Scientist: The target is a T9SS C-terminal target domain-containing protein from Ignavibacteriales, possibly just one domain of it.

Target sequence: MRMDGNIMSIWTALIDDSQLATGIEQEQHVPSEFRLYQNYPNPFNPETTISYDLKEPAHIQLKVYNVLGLEIATLVDESKQPGNYKVTVNARHLERSREMASGVYVYRLTTGKSEAVCKMVYLK

Starting antibody Fv, numbered sequentially along each chain: VH: DVQLKQSGPGLVQPSQSLSITCTVSGFSLTKYDVHWVRQSPGKGLEWLGVISRGGEPRYNAAFISRLTISKDNSKSQVFFKMNSLQANDTGIYYCGRERYPGRMDYWGQGTSVTVSS VL: DIQMTQTTSSLSASLGDRVTISCRASQDIGRYLNWYQQKPDGTVKLLIYYASDLQSGVPSRFSGSGSGTDYSLTISNLEQEDIATYFCQQTDDDPLTFGGGTKLEIK

Structure prediction before any mutation:
Amino acid sequence: MRMDGNIMSIWTALIDDSQLATGIEQEQHVPSEFRLYQNYPNPFNPETTISYDLKEPAHIQLKVYNVLGLEIATLVDESKQPGNYKVTVNARHLERSREMASGVYVYRLTTGKSEAVCKMVYLK
Amino acid sequence: DVQLKQSGPGLVQPSQSLSITCTVSGFSLTKYDVHWVRQSPGKGLEWLGVISRGGEPRYNAAFISRLTISKDNSKSQVFFKMNSLQANDTGIYYCGRERYPGRMDYWGQGTSVTVSS
Amino acid sequence: DIQMTQTTSSLSASLGDRVTISCRASQDIGRYLNWYQQKPDGTVKLLIYYASDLQSGVPSRFSGSGSGTDYSLTISNLEQEDIATYFCQQTDDDPLTFGGGTKLEIK
Repeated sequence: MRMDGNIMSIWTALIDDSQLATGIEQEQHVPSEFRLYQNYPNPFNPETTISYDLKEPAHIQLKVYNVLGLEIATLVDESKQPGNYKVTVNARHLERSREMASGVYVYRLTTGKSEAVCKMVYLK
Repeated sequence: DVQLKQSGPGLVQPSQSLSITCTVSGFSLTKYDVHWVRQSPGKGLEWLGVISRGGEPRYNAAFISRLTISKDNSKSQVFFKMNSLQANDTGIYYCGRERYPGRMDYWGQGTSVTVSS
Repeated sequence: DIQMTQTTSSLSASLGDRVTISCRASQDIGRYLNWYQQKPDGTVKLLIYYASDLQSGVPSRFSGSGSGTDYSLTISNLEQEDIATYFCQQTDDDPLTFGGGTKLEIK
């Protein structure tokens, strides 16, 4: 269930989902800080989820790098409203044309003002 | 503002080569992969290949014997060349910027190609 | 190769309708499924990625669902600018493959 920055009126249209919200939307979460979370699971094989929080509107980029510092994927490159976000990453798709390798990978979230960096470990 | 602009001939004789240049702006070819797809009446949309940000191409096996994708990072240009065109190669050819994994978030305007005698 | 099937090749609907376009993969593709809109002038844009995630700038009347082999695109409150052909694409395995498309017309 995905409800970024807003709330309310669509709840009355869906009967098979008992997630009826009150007048104050419980699904909406506006974070107090910019934050990049450690991926889960970590180590991963072959799939993991990267989570991040935006406290304000921003054009963001989320990119993946190998241990040599080479940029190998762009996961996000778009403007987003404040909220909590998740991105699914699969090692098989990061390594399509290259030999798949267990190892450390880095993911970096940037805005015009801020950046955060985490490591993730692929173990095949 | 991300753009991909395509150029190349629209009419090609059988057995000749097709060359299309995709000129990009609003992003760097050292940071994004670029895909090529075509659309034909007989086969719909077909993925042809991709050139990675590092300069390594990857091809659909059905086209690998006659297709070359290359680029010039400093000119922001991606080059598509396909040899030995036949009538069933008629269609619209597109370049597009990749977003992980393998989706094309911005497409070129398309190059209409007719193979005729 | 993973085959992507859109069994409905064309569809007519009225303004304001809710339409659903189906896409079936020949094997489980793990939700690595995108939806594209091709307008009559040939311009193409991404609508939905990862089966259900809405691309930035796309109206919320578009939604995607599905998992495994069966996926769908739903357009609620159909508008005139929704006249287009809609394609699914799997990106789970090479070669990347597309469905045959569903042409949507307003009657």

Where is the site?

Colleague: It spans a helix, from target Arg92 to Ser97, and nearby strands and loops bearing acidic residues such as Glu47, Asp77 and Glu78. Every structure and outcome here is a model's prediction rather than a measurement.

Scientist: Would heavy-chain arginine 53 to glutamate, in CDR-H2, with glycine 102 to glutamate, in CDR-H3, help or hurt?

Colleague: Help greatly, by prediction, so this becomes the template. Glu102 packs against and hydrogen-bonds to target His93, where glycine made no lasting contact. Arg53 only grazed the target, while Glu53 sits near the like-charged target Glu95. That suggests Glu102 contributes more, but the trial doesn't separate them.

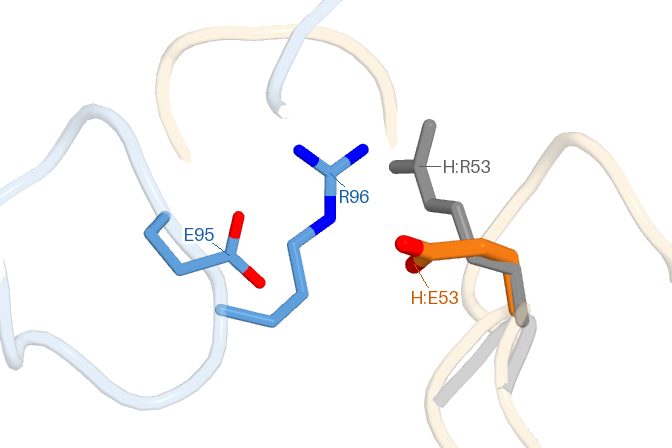
Heavy-chain arginine 53 to glutamate near target Glu95 and Arg96, with the old binder overlaid on the new pose, old side chain gray, new orange and target residues blue. Here and below, any dashes link polar atoms that lie close in one sampled model; only those that persist from model to model count as bonds in the text.

Scientist: Estimate the effect of heavy-chain tyrosine 32 to alanine, in CDR-H1, with arginine 99 to tyrosine, in CDR-H3.

Colleague: It likely impairs binding severely. Alanine loses Tyr32's hydrogen bond to target Asp77. Tyr99 bonds to Asp77, whose backbone Arg99 held, but brings no positive charge to this acidic patch. The pose shifts, and heavy-chain Tyr100 loses its bonds to the target's Thr88 and Asn90 backbone.

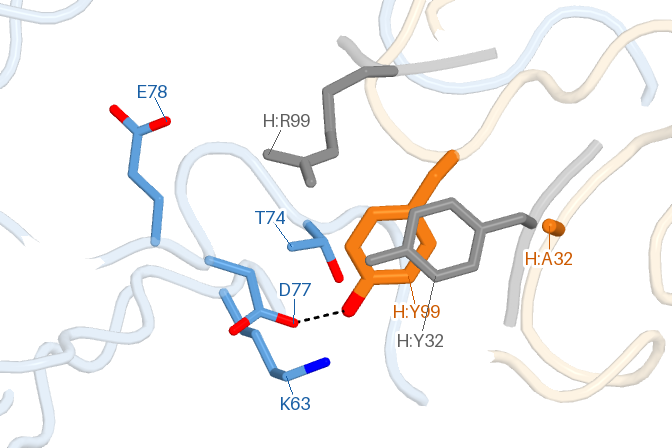
Heavy-chain arginine 99 to tyrosine and tyrosine 32 to alanine, with target Thr74, Asp77 and Glu78.

Scientist: How does heavy-chain tyrosine 100 to leucine, in CDR-H3, look with light-chain aspartate 93 to glutamate, in CDR-L3?

Colleague: Very poor; predicted binding deteriorates, and no reliable pose emerges. Tyr100 rested against target Leu75, His93 and Leu94 while hydrogen-bonding to backbone. Leucine stays hydrophobic but lacks the ring and hydroxyl. Asp93 only brushed target Arg92, so I suspect the tyrosine's loss.

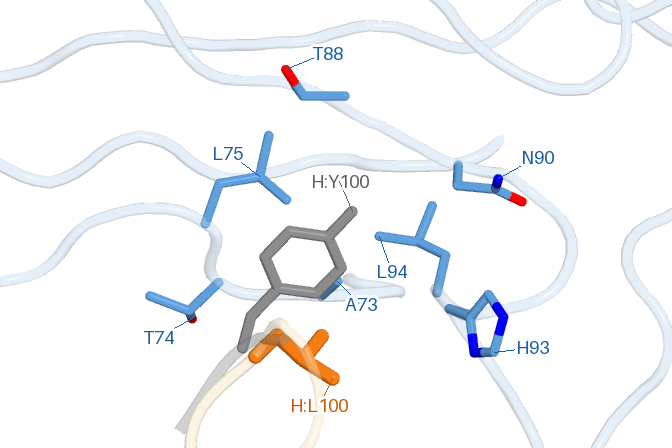
Heavy-chain tyrosine 100 to leucine, with target Leu75, Thr88, Asn90, His93 and Leu94.

Scientist: Up, down or flat after light-chain tyrosine 32 to threonine, in CDR-L1, and leucine 96 to phenylalanine, in CDR-L3?

Colleague: Far down, in the prediction. Tyr32 hydrogen-bonded to target Glu47 and Asn90 and lay against Asn90 and His93. Threonine, probably too short, keeps only the His93 contact, and the pose moves. Neither residue at light-chain 96 steadily touches the target.

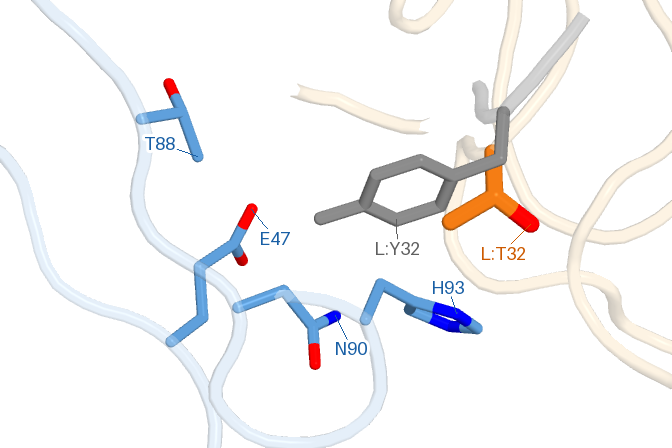
Light-chain tyrosine 32 to threonine, with target Glu47, Asn90 and His93.

Scientist: What does heavy-chain glutamate 98 to tyrosine, in CDR-H3, with light-chain tyrosine 32 to glutamine do?

Colleague: It weakens predicted binding sharply, leaving no trustworthy pose. Glutamine can hydrogen-bond but has no ring to lay against target Asn90 and His93. Glu98 had no stable target contact, though a bulky replacement could disturb its loop.

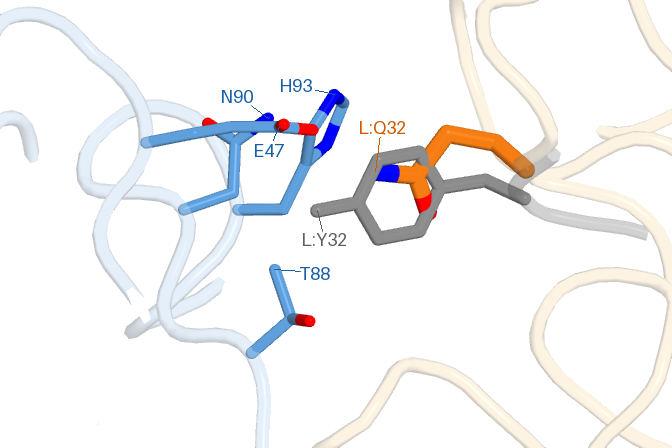
Light-chain tyrosine 32 to glutamine, with target Glu47, Asn90 and His93.

Scientist: What happens with light-chain threonine 91 to glutamine and aspartate 94 to asparagine, both in CDR-L3?

Colleague: Binding likely drops a long way, and the antibody's placement becomes uncertain. Thr91 made a backbone hydrogen bond with target His93, and Asp94 has no firm contact in this template. Altered loop shape or lost negative charge near the target's arginines might be responsible.

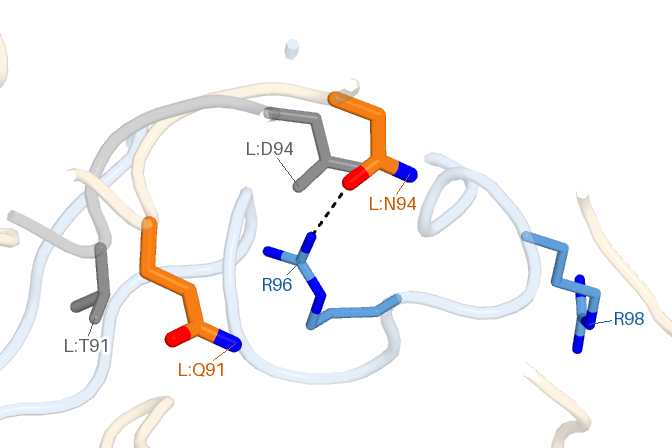
Light-chain threonine 91 to glutamine and aspartate 94 to asparagine, with target Arg96 and Arg98.

Scientist: Would light-chain aspartate 92 to serine and aspartate 94 to serine, in that same loop, help or hurt?

Colleague: Hurt badly, the model predicts. Asp92 formed a salt bridge with target Arg92 and hydrogen-bonded to His93. Ser92 manages only a backbone bond with His93, and Ser94 just skims target Arg96. This basic helix seems to prefer acidic partners.

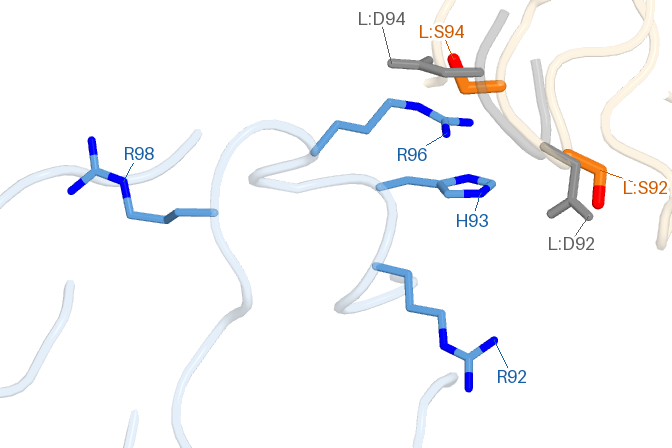
Light-chain aspartate 92 to serine and aspartate 94 to serine, with target Arg92, His93 and Arg96.

Scientist: What's your estimate for light-chain tyrosine 32 to phenylalanine with threonine 91 to alanine?

Colleague: It likely impairs binding greatly, with no dependable pose. Phenylalanine keeps the ring but lacks the hydroxyl for bonding to target Glu47 and Asn90. Alanine could unsettle Thr91's backbone bond with target His93, so either edit may be responsible.

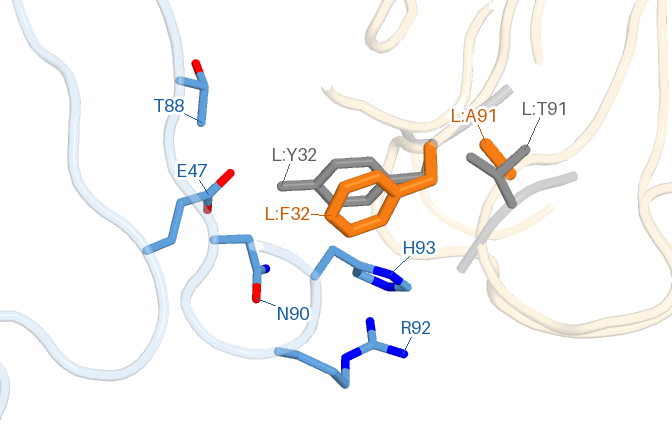
Light-chain tyrosine 32 to phenylalanine and threonine 91 to alanine, with target Glu47, Asn90 and His93.

Scientist: How do heavy-chain aspartate 33 to glycine, in CDR-H1, and proline 57 to threonine, in CDR-H2, look?

Colleague: Promising: predicted binding improves, and both edits join the template. Neither position holds a target contact before or after, so the effect may come through loop flexibility. Heavy-chain Glu56 gains a hydrogen bond to target Ser97, and Glu53 no longer crowds target Glu95, although light-chain Tyr32 loses its bond to target Asn90.

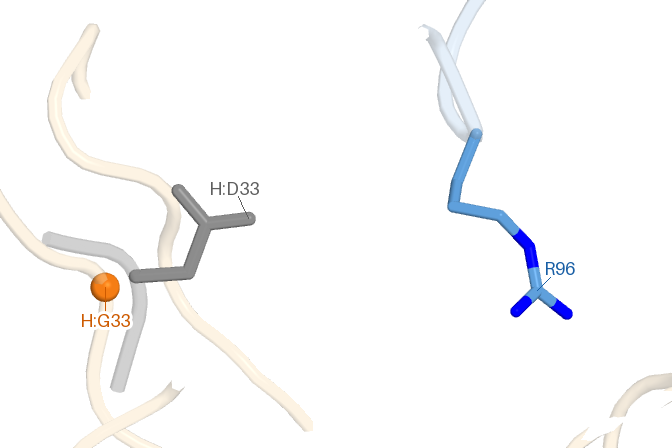
Heavy-chain aspartate 33 to glycine, with target Arg96.

Scientist: Up, down or flat after heavy-chain tyrosine 32 to arginine and light-chain threonine 91 to glycine?

Colleague: Steeply down, as modelled. Arg32 turns tyrosine's hydrogen bond with target Asp77 into a salt bridge, but Gly91 loses the backbone bond that threonine makes with target Arg96 in this template. Heavy-chain Arg99 also loses its salt bridge to target Glu78. A new charge pair needn't mean a net gain.

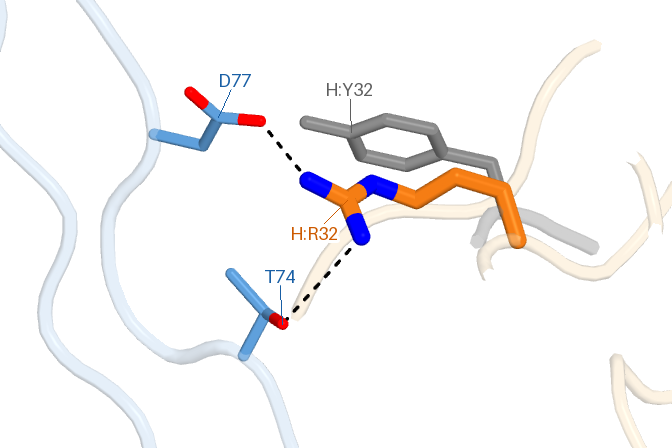
Heavy-chain tyrosine 32 to arginine, with target Thr74 and Asp77.

Scientist: What does heavy-chain arginine 58 to asparagine, in CDR-H2, with tyrosine 100 to serine do?

Colleague: It greatly weakens predicted binding, and no pose is convincing. Arg58 leaned on target Arg96 despite their like charges. Removing that repulsion might seem useful, but its packing may matter, and serine is probably too small to replace Tyr100 against target Leu75 and Leu94.

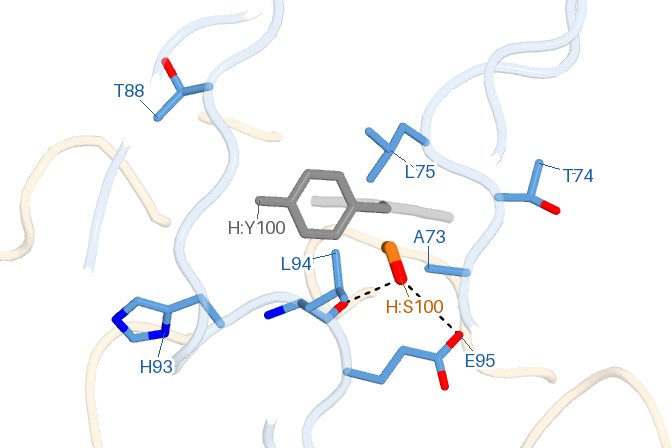
Heavy-chain tyrosine 100 to serine, with target Leu75, Thr88, His93 and Leu94.

Scientist: What happens with light-chain tyrosine 32 to glutamine, now paired with light-chain aspartate 93 to glutamine?

Colleague: Binding likely falls heavily. Gln32 touches and hydrogen-bonds to target His93, but gives up tyrosine's bond to Glu47 and its packing on Asn90. Gln93 loses aspartate's glancing contact with target Arg92 and Arg96. Tyrosine's reach across this patch appears hard to replace.

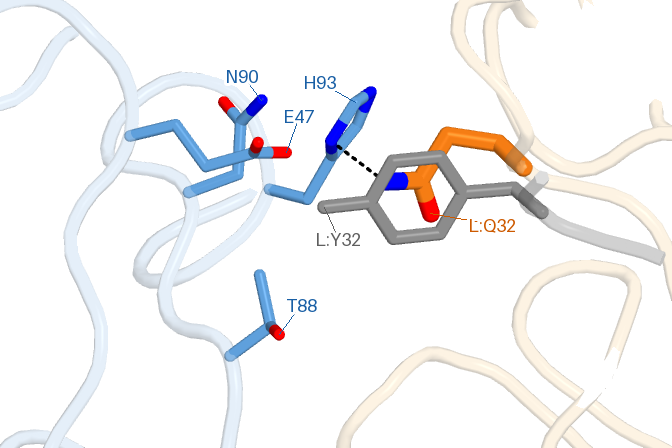
Light-chain tyrosine 32 to glutamine, with target Glu47, Thr88, Asn90 and His93.

Scientist: Would light-chain arginine 31 to lysine, in CDR-L1, with threonine 91 to glycine help or hurt?

Colleague: Hurt, by prediction. Position 31 stays clear of steady contact. Gly91 again loses the bond with target Arg96, and heavy-chain Arg99 again loses target Glu78. The repetition suggests that threonine helps hold the loops in place.

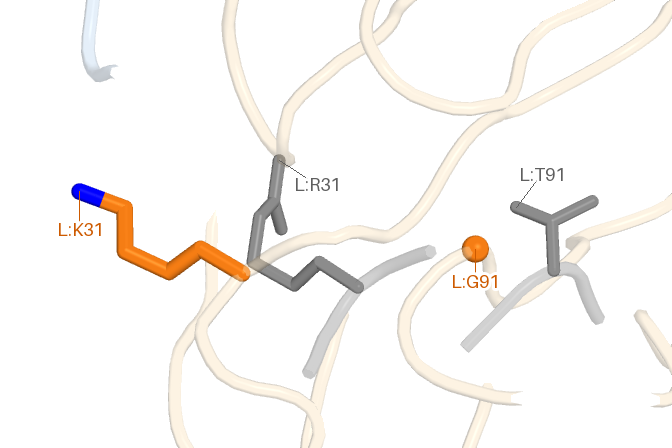
Light-chain threonine 91 to glycine and arginine 31 to lysine, with no target residue near enough to draw.

Scientist: Can you estimate heavy-chain threonine 57 to proline with tyrosine 100 to phenylalanine?

Colleague: It likely impairs binding. Phe100 still nestles against target Leu75 and Leu94, but loses the His93 contact and the hydrogen bonds to the Thr88 and Asn90 backbone. Restored Pro57 makes no lasting contact, and neighbouring Glu56 loses its bond to target Ser97. The missing hydroxyl and the stiffer loop could each contribute.

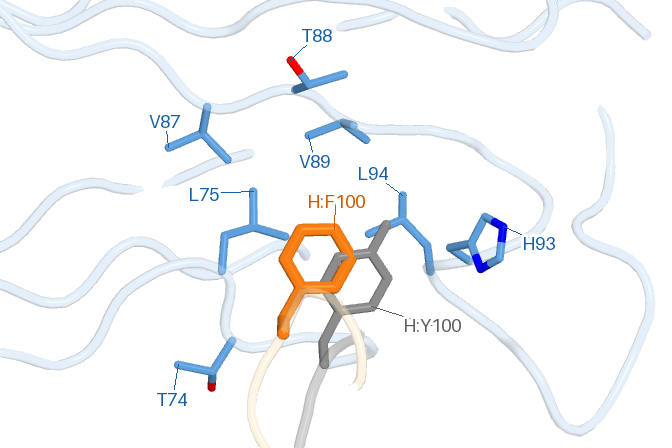
Heavy-chain tyrosine 100 to phenylalanine, with target Leu75, Thr88, His93 and Leu94.

Scientist: How does light-chain tyrosine 50 to threonine, in CDR-L2, look with light-chain aspartate 92 to threonine?

Colleague: Very poor; modelled binding deteriorates. Tyr50 bonded to target Glu47 and rested on Thr88, and threonine holds neither. Uncharged Thr92 loses the salt bridge to target Arg92 and hardly reaches His93. The pose shifts, plausibly because the light chain has lost those supports.

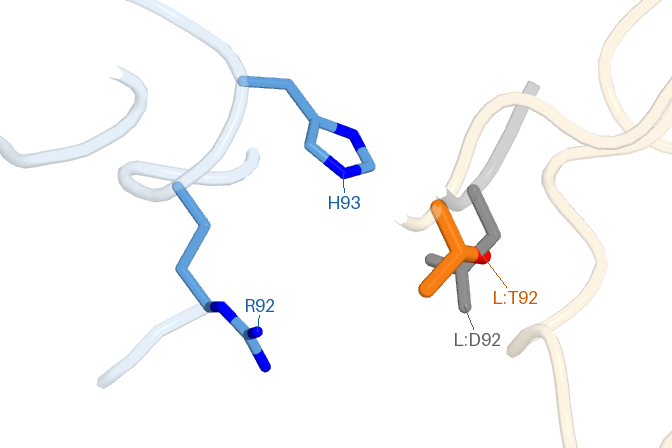
Light-chain aspartate 92 to threonine, with target Arg92 and His93.

Scientist: Up, down or flat after heavy-chain glycine 54 to phenylalanine and glutamate 56 to lysine, both in CDR-H2?

Colleague: Up, in the prediction, making this the template. Where glycine had no steady contact, Phe54 packs against target Glu71, Ile72, Ser97 and Arg98. Lys56 trades glutamate's Ser97 bond and Arg98 salt bridge for a bond to the Glu95 backbone and packing on Arg96 and Ser97. Light-chain Asp94 loses its salt bridge to target Arg96, but the added packing may outweigh such losses.

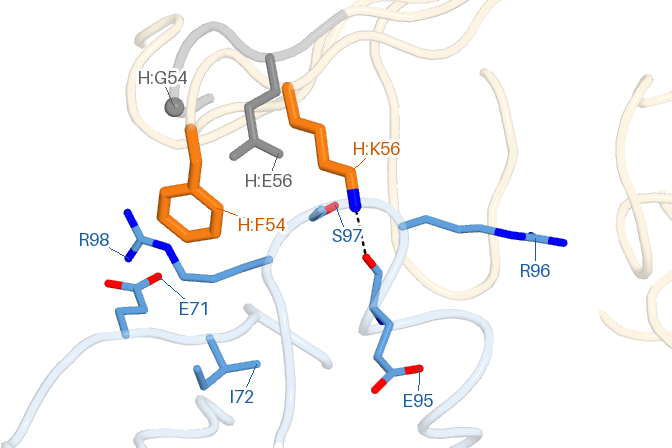
Heavy-chain glutamate 56 to lysine and glycine 54 to phenylalanine, with target Glu71, Ile72, Glu95, Arg96, Ser97 and Arg98.

Scientist: Which design is best overall?

Colleague: That one, with a confidently modelled interface and far better predicted binding than the start. It carries heavy-chain Gly33, Glu53, Phe54, Lys56, Thr57 and Glu102, with the light chain unchanged.

Final sequences: VH: DVQLKQSGPGLVQPSQSLSITCTVSGFSLTKYGVHWVRQSPGKGLEWLGVISEFGKTRYNAAFISRLTISKDNSKSQVFFKMNSLQANDTGIYYCGRERYPERMDYWGQGTSVTVSS VL: DIQMTQTTSSLSASLGDRVTISCRASQDIGRYLNWYQQKPDGTVKLLIYYASDLQSGVPSRFSGSGSGTDYSLTISNLEQEDIATYFCQQTDDDPLTFGGGTKLEIK

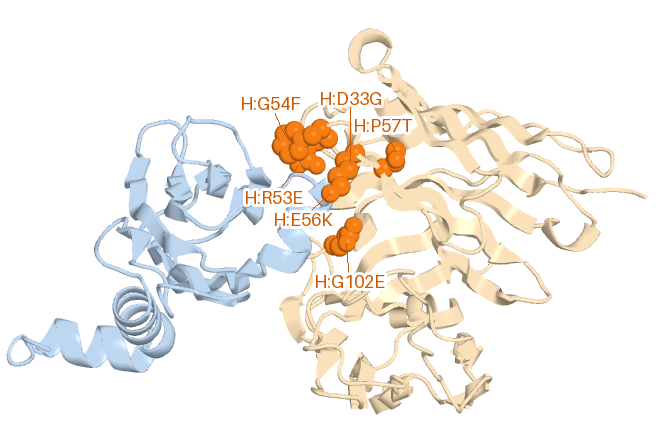
The final complex, target pale blue and binder pale orange, with side chains that differ from the start as orange spheres.

Scientist: So what does this target want from a binder?

Colleague: The predictions favor tyrosines that both pack and hydrogen-bond: heavy-chain Tyr100 against target Leu75, Leu94 and nearby backbone, and light-chain Tyr32 across target Glu47, Asn90 and His93. Heavy-chain Tyr32 and light-chain Tyr50 support them, at target Asp77 and Thr88 respectively.

They also favor locally matched charges: light-chain Asp92 with target Arg92, heavy-chain Glu102 with target Arg96, and heavy-chain Arg99 with target Glu78. In CDR-H2, they favor aromatic Phe54 together with long-reaching Lys56, covering the helix's end.

They argue against shrinking those tyrosines, removing the hydroxyl from heavy-chain Tyr100 or light-chain Tyr32, neutralizing light-chain Asp92 and replacing light-chain Thr91. Since edits came in pairs, each position's individual role remains an inference.